# Side-chain replacements in a minibinder against CsaA

The target is the bacterial protein CsaA.

Target sequence: MNKAEIVYDDFAKVEMRLGKIVEVKDFTRARNPSYKVCVDFGDLGQRWSSAQIKNYSEEELLGRPVVCVVNMPPRNIAGFKSEVLVMGVPNEAGETILLQPSHDAVLGSEVF

Starting binder sequence: GLSEEEVRELFQIIAEYYVGQYRRGELTFKQLYEKLWDAWDFLLNNAEDPEAFDDETVDTILRRFGLA

Here is the predicted structure of the unmutated complex.
């Protein structure tokens, strides 16, 4: 059902930041249909991620603001180091719908 | 890490083993597929240049065995 209650310090351990997708590549060797995306966090640099978001076109992804967890160890997926977790919620079809701010926000800002 | 040649040689050995089990009725096709993907992913995670295999999946490999 619900996860156990936490305190603010538990929430504060997870570093989530606003980034922008600046490059999209097909991840053809992945077991599940995926993209590799490069996420720009401004002064904090760029990180790569893999995500099962083929419900978006590359055109829709390029330039899109995204919310990422940035302080987890990279995962190796078919030899690709996925460095950040791009955040989303499912639609009714179970596809990932990407989280983003509703208005313009500062690139690299930490989610609070 | 594994060279491109080592990845291909090791996968061929593993694939022949599991394809043999499948052809003898010891595995279902679904079980074969999952075993081949687990092995392929493991080899790529240990490869020096996994991007050398960008155009290859277990599906392309199964076609070379006449199973796809």
């Amino acid at each position: 059902m619900n996860k156990a209650e936490i305190v603010y310090d538990d929430f504060a351990k997870v570093e989530m930041r606003l980034g922008k997708i600046v490059e999209v590549k097909d991840f053809t060797r992945a077991r599940n249909p995926s993209y590799k995306v490069c996420v720009d966090f401004g002064d904090l640099g760029q990180r790569w991620s893999s995500a099962q978001i083929k419900n978006y076109s590359e055109e829709e992804l390029l330039g899109r603001p995204v919310v990422c967890v940035v302080n987890m160890p990279p995962r190796n997926i078919a030899g690709f180091k996925s460095e950040v977790l791009v955040m989303g919620v499912p639609n009714e079809a179970g596809e990932t719908i990407l989280l983003q701010p509703s208005h313009d926000a500062v690139l690299g800002s930490e989610v609070f | 890490g594994l060279s491109e040649e080592e990845v291909r040689e090791l996968f061929q050995i593993i694939a022949e083993y599991y394809v043999g089990q499948y052809r003898r009725g010891e595995l279902t096709f679904k079980q074969l597929y999952e075993k081949l993907w687990d092995a392929w992913d493991f080899l790529l995670n240990n490869a020096e240049d996994p991007e050398a295999f960008d155009d290859e999946t277990v599906d392309t490999i199964l076609r070379r065995f006449g199973l796809a």

All structures and effects on binding described here are computed estimates that have not been tested experimentally.

## Trial 1: P50W

The starting design is the first lead. Its loop residue P50, which rests against target G79, is replaced by tryptophan. Predicted binding is greatly reduced, and the variant cannot be placed reliably on the target. A large indole probably fits poorly where the compact proline ring sits, and the loop also loses proline's backbone constraint. P50 is retained.

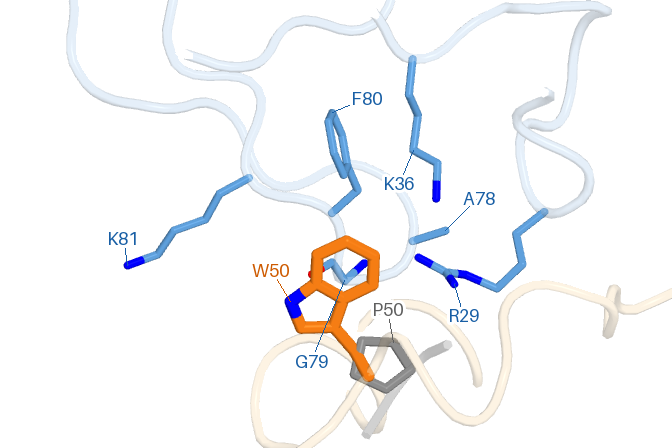
P50W near target R29, A78 and G79, with the old side chain in gray, the new one in orange and target residues in blue. Each close-up shows one of several predicted models, with close polar atoms joined by dashes; the text follows the consensus of the predictions, so the two can differ.

## Trial 2: D41L

In the binder's second helix, D41 hydrogen-bonds to the backbone of target A78. With leucine in its place, the modelled interaction gets weaker, and the replacement is dropped. No dependable arrangement of the complex emerges, but a hydrocarbon side chain cannot form this hydrogen bond, which may account for the loss.

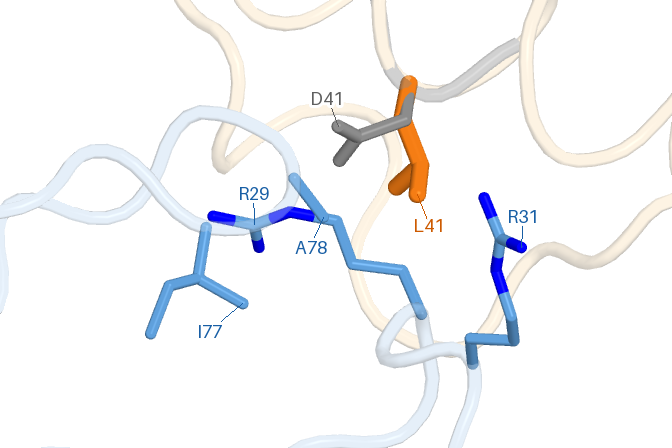
D41L near target I77 and A78, with the variant superimposed on the earlier design's pose.

## Trial 3: D41V

The same binder aspartate, bonded to the backbone of target A78, now becomes valine. Predicted binding is sharply reduced and the binding geometry is uncertain, so the starting design remains the lead. Like leucine, valine offers no polar group. It also branches at the β-carbon, which helices tolerate less well, a possible reason for the larger penalty.

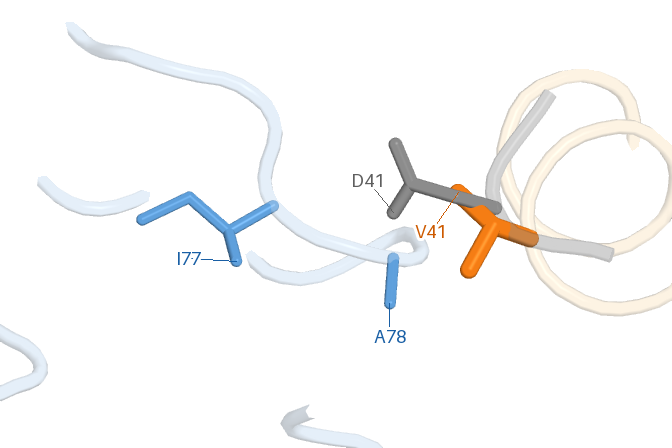
D41V beside target I77 and A78.

## Trial 4: E34D, D41N and A68L

Three binder positions change together. Neither E34 in the second helix nor A68 at the C-terminus has a consistent partner on the target, while D41 bonds to the backbone of target A78. The modelled interaction gets stronger, and this variant becomes the current lead.

N41 preserves the backbone bond. D34 forms a salt bridge with target R31 as binder D38 loses its own, and binder Y33 now packs against that arginine. Binder N45 also gains a hydrogen bond to the backbone of target N76. The shorter acid may hold R31 in a more favorable position, although this trial cannot separate the three replacements.

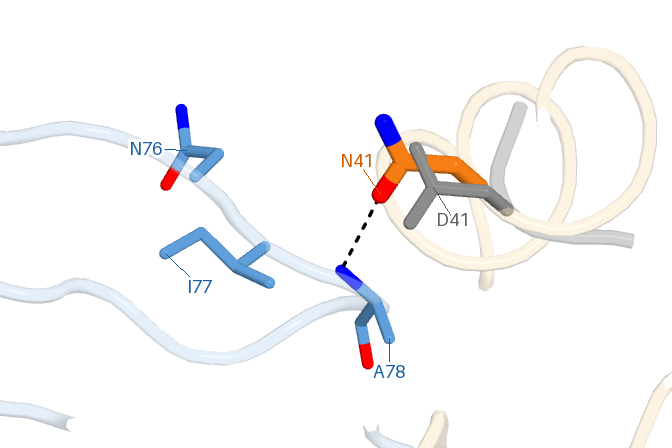
D41N beside target N76, I77 and A78.

## Trial 5: N41D

Binder N41, which bonds to the backbone of target A78, reverts to aspartate. Predicted binding is essentially unchanged, and the lead keeps N41. Aspartate bonds to the same backbone, suggesting that a short polar side chain matters more here than charge. The preceding gain therefore probably comes from E34D, A68L or both, with only D34 making a steady target contact.

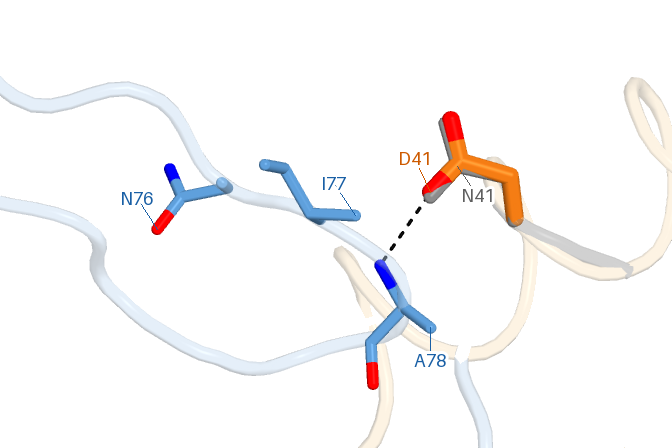
N41D alongside target N76, I77 and A78.

## Trial 6: N45I, P50H and D54N

In the current lead, helical N45 packs against target N76 and hydrogen-bonds to the backbones of target N76, A78 and G79. In the following loop, P50 lies on target G79, while D54 pairs with target R29 and makes a backbone hydrogen bond to target T28. When they become isoleucine, histidine and asparagine, respectively, the modelled interaction gets much weaker.

The variant has no well-defined placement and is set aside. Losing the amide, the proline ring or the negative charge could each contribute.

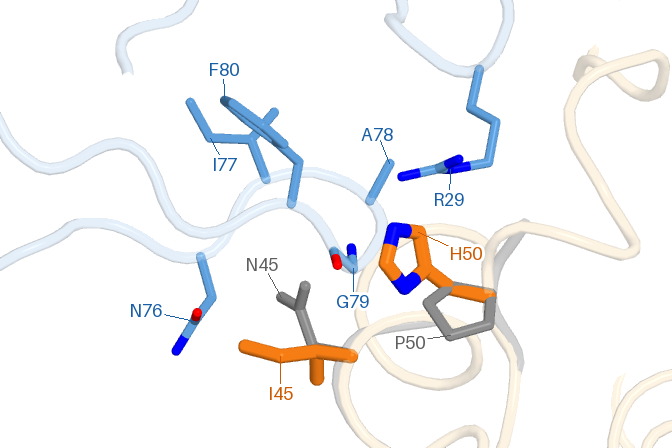
N45I and P50H overlaid on the earlier design's pose, near target R29, N76, A78 and G79.

## Trial 7: W37D, N45S and D54N

Binder W37, which packs from the second helix onto target A30 and R31, becomes aspartate. Serine replaces N45, the partner of the target backbone at N76, A78 and G79, and asparagine replaces D54, which contacts target T28 and R29. Predicted binding is reduced by a wide margin, and none of these is kept. The new contacts cannot be assigned with confidence. Removing a broad aromatic surface, shortening a hydrogen-bonding group and neutralizing an acid are all plausible costs.

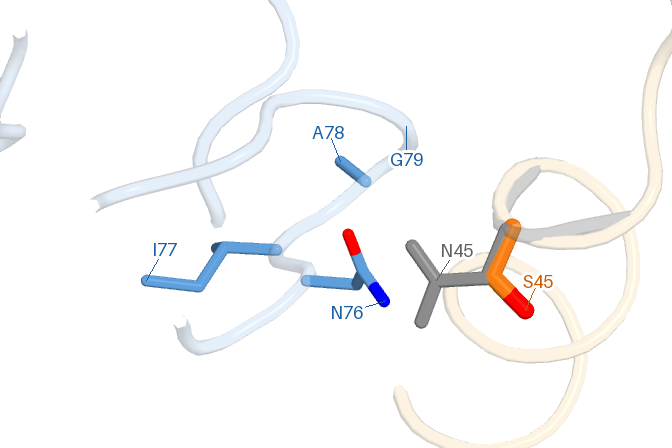
N45S near target N76, A78 and G79, with the variant laid onto the earlier design's pose.

## Trial 8: L44I

L44, in the binder's second helix, packs against target R29 and A78. Exchanging it for its isomer isoleucine makes the modelled interaction far weaker and leaves the binder's position unresolved. Because size and hydrophobicity hardly change, shape is the likely cause: moving the branch toward the backbone may spoil the fit between the two target loops. Leucine stays.

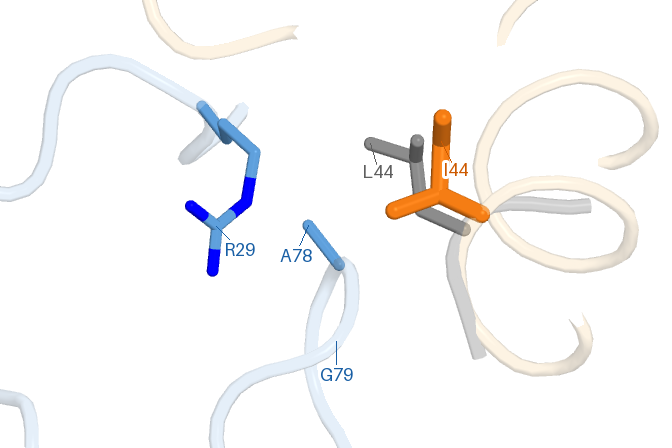
L44I among target R29, A78 and G79.

## Trial 9: N45F

Phenylalanine replaces binder N45, whose amide bonds to the backbone at target N76, A78 and G79. The result is a large reduction in predicted binding, with no trustworthy model of the complex. The ring cannot reproduce those hydrogen bonds and may be too bulky for the site. The lead is unaltered.

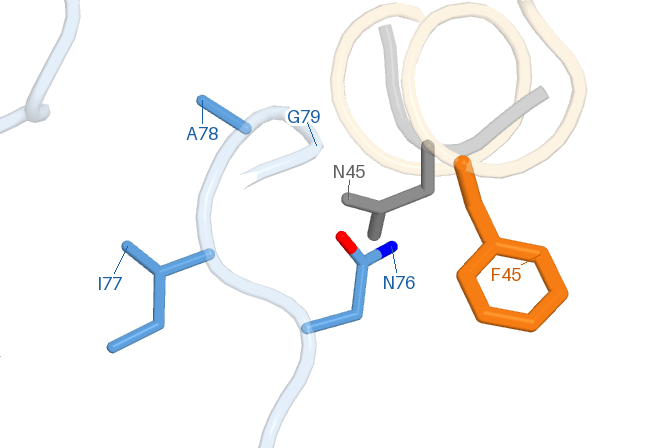
N45F next to target N76, I77, A78 and G79.

## Trial 10: N45T

Binder N45, which packs on target N76 as well as bonding to the nearby backbone, is changed to threonine. The modelled interaction gets weaker, so asparagine is retained. T45 still leans on N76, but the backbone hydrogen bonds disappear. Polarity alone appears insufficient; the site seems to need asparagine's reach and its arrangement of donor and acceptor.

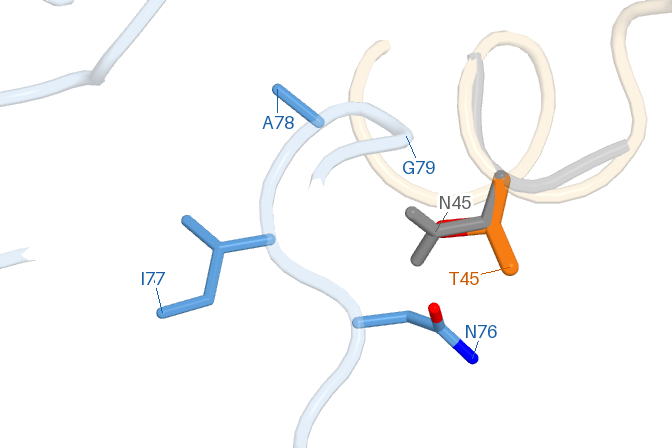
N45T with target N76, I77, A78 and G79.

## Trial 11: D34S, E51H and F53W

Binder D34, the salt-bridge partner of target R31, becomes serine. In the binder loop, histidine replaces E51, which grazes target R29 and K36, and tryptophan replaces F53, which only brushes R29. Predicted binding is severely reduced, and the variant, lacking a reliable docking geometry, is discarded. Removing two acids near basic target residues may be costly, and the larger ring may disturb the loop, but their shares are unknown.

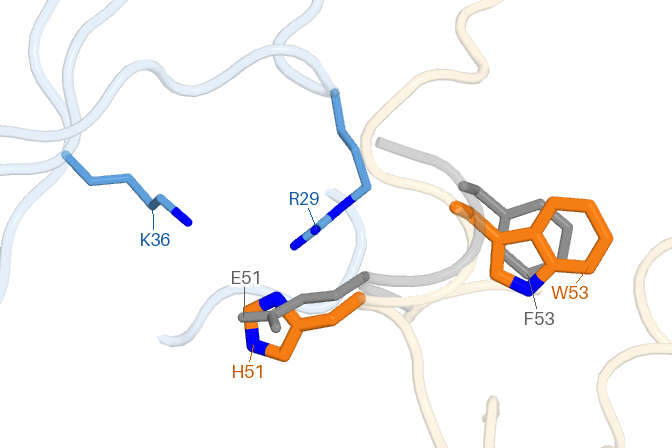
E51H and F53W near target R29 and K36.

## Trial 12: D34H, N41L and N45S

These replacements all fall in the binder's second helix, where D34 pairs with target R31, N41 bonds to the backbone of target A78, and N45 to that of target N76, A78 and G79. With histidine, leucine and serine in their places, the modelled interaction becomes much weaker, and the current lead stands. No convincing bound arrangement is found. The result agrees with the earlier single replacements at binder positions 41 and 45, and says little about D34H itself.

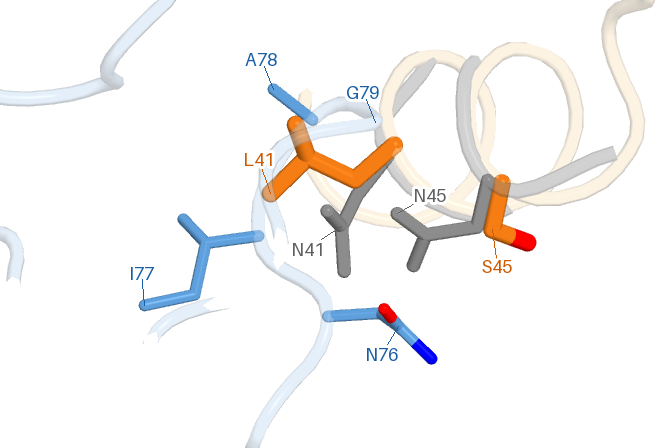
N45S and N41L superimposed on the earlier design's pose, beside target N76 through G79.

## Trial 13: P50L

Leucine takes the place of binder P50, the loop residue lying against target G79. Predicted binding is reduced, and proline is kept. L50 maintains the G79 contact and also reaches target R29, so the contacts alone do not explain the loss. As with tryptophan, the loop may suffer from losing a small, rigid residue.

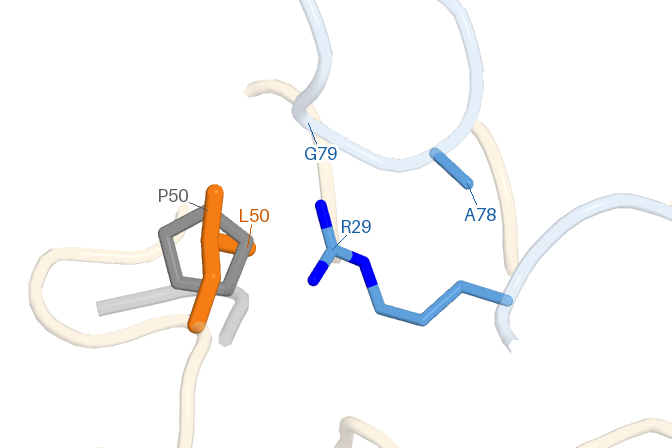
P50L beside target R29, A78 and G79.

## Trial 14: D55G

D55, a binder loop residue with no persistent target contact, becomes glycine. Predicted binding is improved, and the replacement enters the lead. G55 makes a backbone hydrogen bond to target T28, while binder D54 loses the equivalent bond. Glycine allows backbone angles that are unfavorable for other residues, so the loop may now meet T28 with less strain.

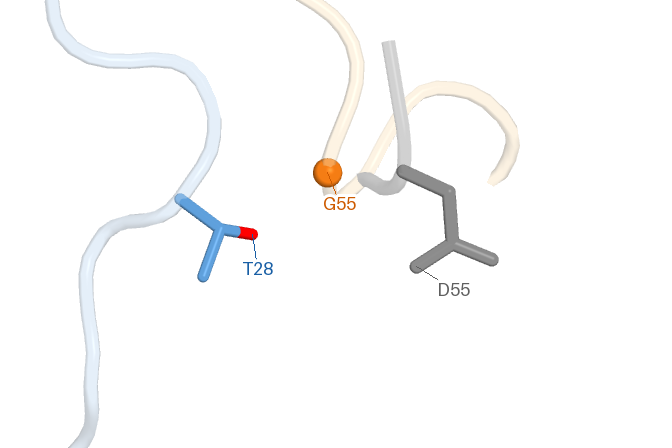
D55G next to target T28.

## Trial 15: E56P

Proline is introduced at binder E56, a loop position in only marginal contact with target T28 and R29. The modelled interaction gets far weaker, and glutamate remains.

P56 merely brushes T28. Binder E51 gains salt bridges to target R29 and K36, and binder D54 a hydrogen bond to T28, but D54 loses its salt bridge with R29 and binder N45 its bond to target A78. Proline's restricted backbone probably reshapes the loop, with effects that reach the helix contacts.

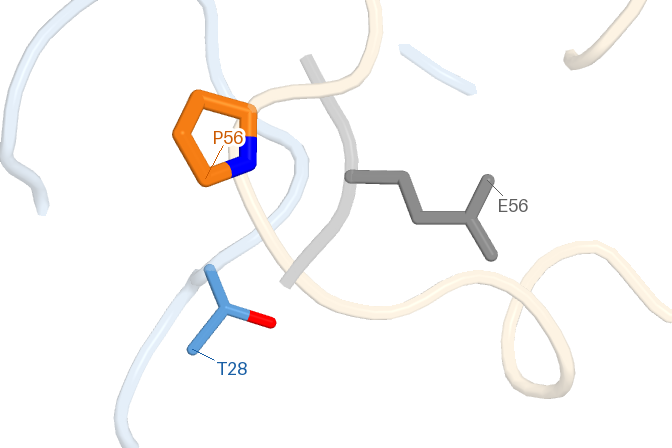
E56P near target T28, with the old binder laid onto the new pose.

## Trial 16: W37Y, L44I and E56A

Binder W37 covers target A30 and R31, L44 sits against target R29 and A78, and E56 skims target T28 and R29. They become tyrosine, isoleucine and alanine, respectively. Predicted binding is greatly reduced, the complex is poorly defined, and the lead does not change. L44I was very damaging alone in an earlier lead and could suffice here, so the other two replacements cannot be judged individually.

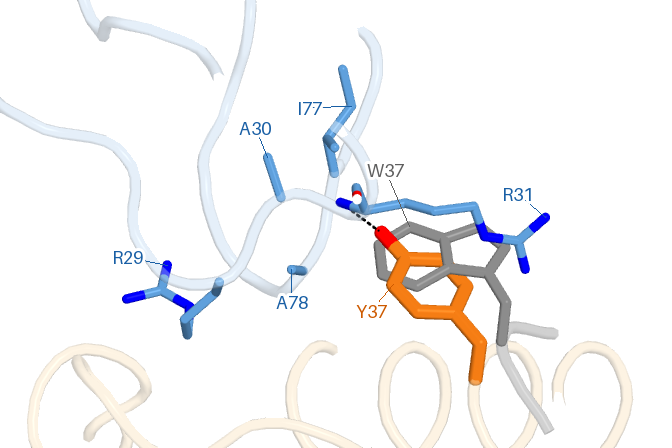
W37Y among target A30, R31, I77 and A78.

## Trial 17: T57S

Binder loop residue T57 makes only glancing contact with target T28, R29 and A30, and replacing it with serine removes a methyl group. The modelled interaction gets stronger, making this variant the current lead.

S57 remains peripheral, lightly touching T28 and A30. The gains appear in the binder helix, where W37 extends its packing to target I77 and A78, and W40 hydrogen-bonds to the backbone of target R29. The smaller side chain may let both tryptophans settle more closely onto the target.

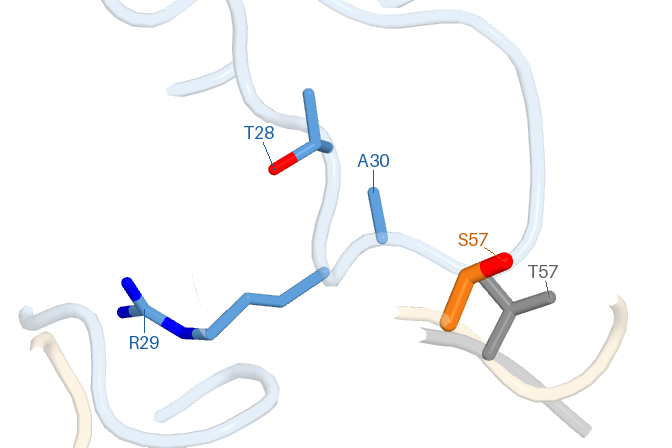
T57S beside target T28, R29 and A30.

## Trial 18: L44W, N45Q and G55S

Three binder residues are enlarged: L44, which packs on target R29 and A78; N45, which bonds to the backbone at target N76, A78 and G79; and G55, whose backbone bonds to target T28. Predicted binding is strongly reduced, and the variant is not carried forward.

W44 keeps leucine's partners, but Q45 engages only N76 and S55 scarcely reaches T28. Binder W37 also loses target A78. New links from the binder's P50 backbone to target R29, and from its E51 to target R29 and K36, do not compensate. The added bulk may displace the helix, though no single replacement can be blamed.

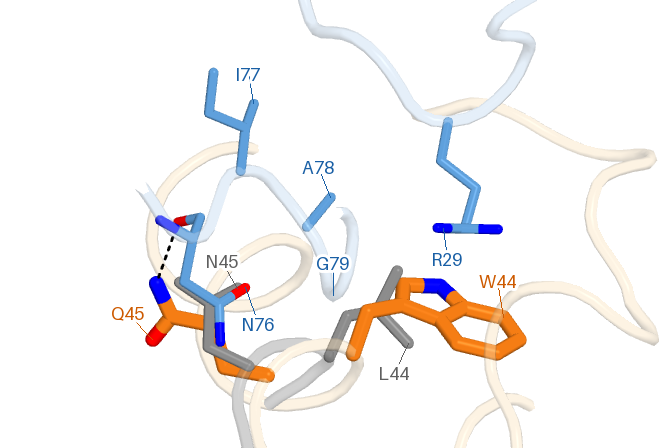
N45Q and L44W near target R29, N76, A78 and G79.

## Trial 19: E56K

Lysine reverses the charge of binder E56, at the fringe of target T28 and R29. The modelled interaction becomes much weaker, leaving the lead as it is.

K56 hydrogen-bonds to the backbone of target R31, and binder E51 pairs with target R29 and K36. However, binder W37 loses target I77 and A78, and binder W40 loses its bond to R29. A positive charge may be unwelcome near these arginines and, like proline here, seems to shift the interface.

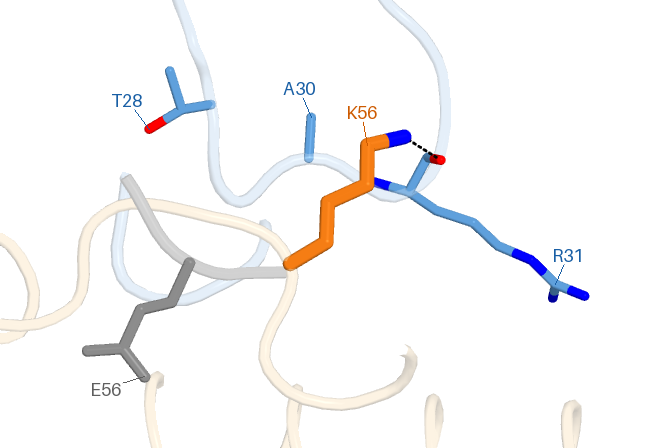
E56K alongside target T28, A30 and R31.

## The final design

The best design in the series is the lead from trial 17, carrying E34D, D41N, D55G, T57S and A68L. Its predicted binding is greatly improved over the start, and its interface is modelled with confidence.

Final binder sequence: GLSEEEVRELFQIIAEYYVGQYRRGELTFKQLYDKLWDAWNFLLNNAEDPEAFDGESVDTILRRFGLL

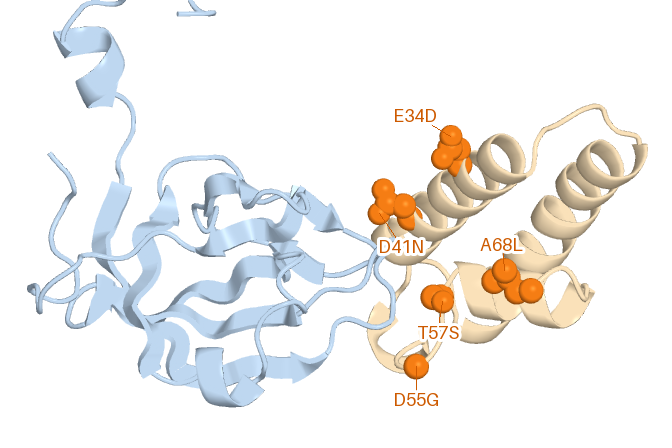
The final complex, with the target in pale blue, the binder in pale orange and side chains that differ from the start as orange spheres.

## What CsaA wants from a binder

The predictions favor a helix and adjoining loop that engage two target segments: the basic loop from T28 to R31, and the backbone from N76 to G79. For the latter, they favor short polar side chains, namely asparagine at binder position 45 and asparagine or aspartate at 41. Leucine at 44 spans both segments, as does tryptophan at 37, and proline at 50 rests on target G79.

Around the basic loop, the preferred design pairs binder D34 and D54 with target R31 and R29, respectively, supported by packing from binder Y33 and a hydrogen bond from binder W40. These roles, like that of W37, rest on modelled contacts without isolated replacements. Glycine at binder position 55 and serine at 57 each improve predicted binding, probably by easing the fit.

The predictions disfavor hydrophobic residues at binder position 41, isoleucine at 44, threonine or phenylalanine at 45, larger side chains at 50, and proline or lysine in place of glutamate at 56. Extra salt bridges from binder E51 appear to be poor compensation for disturbing the helix's packing and its hydrogen bonds to the target backbone.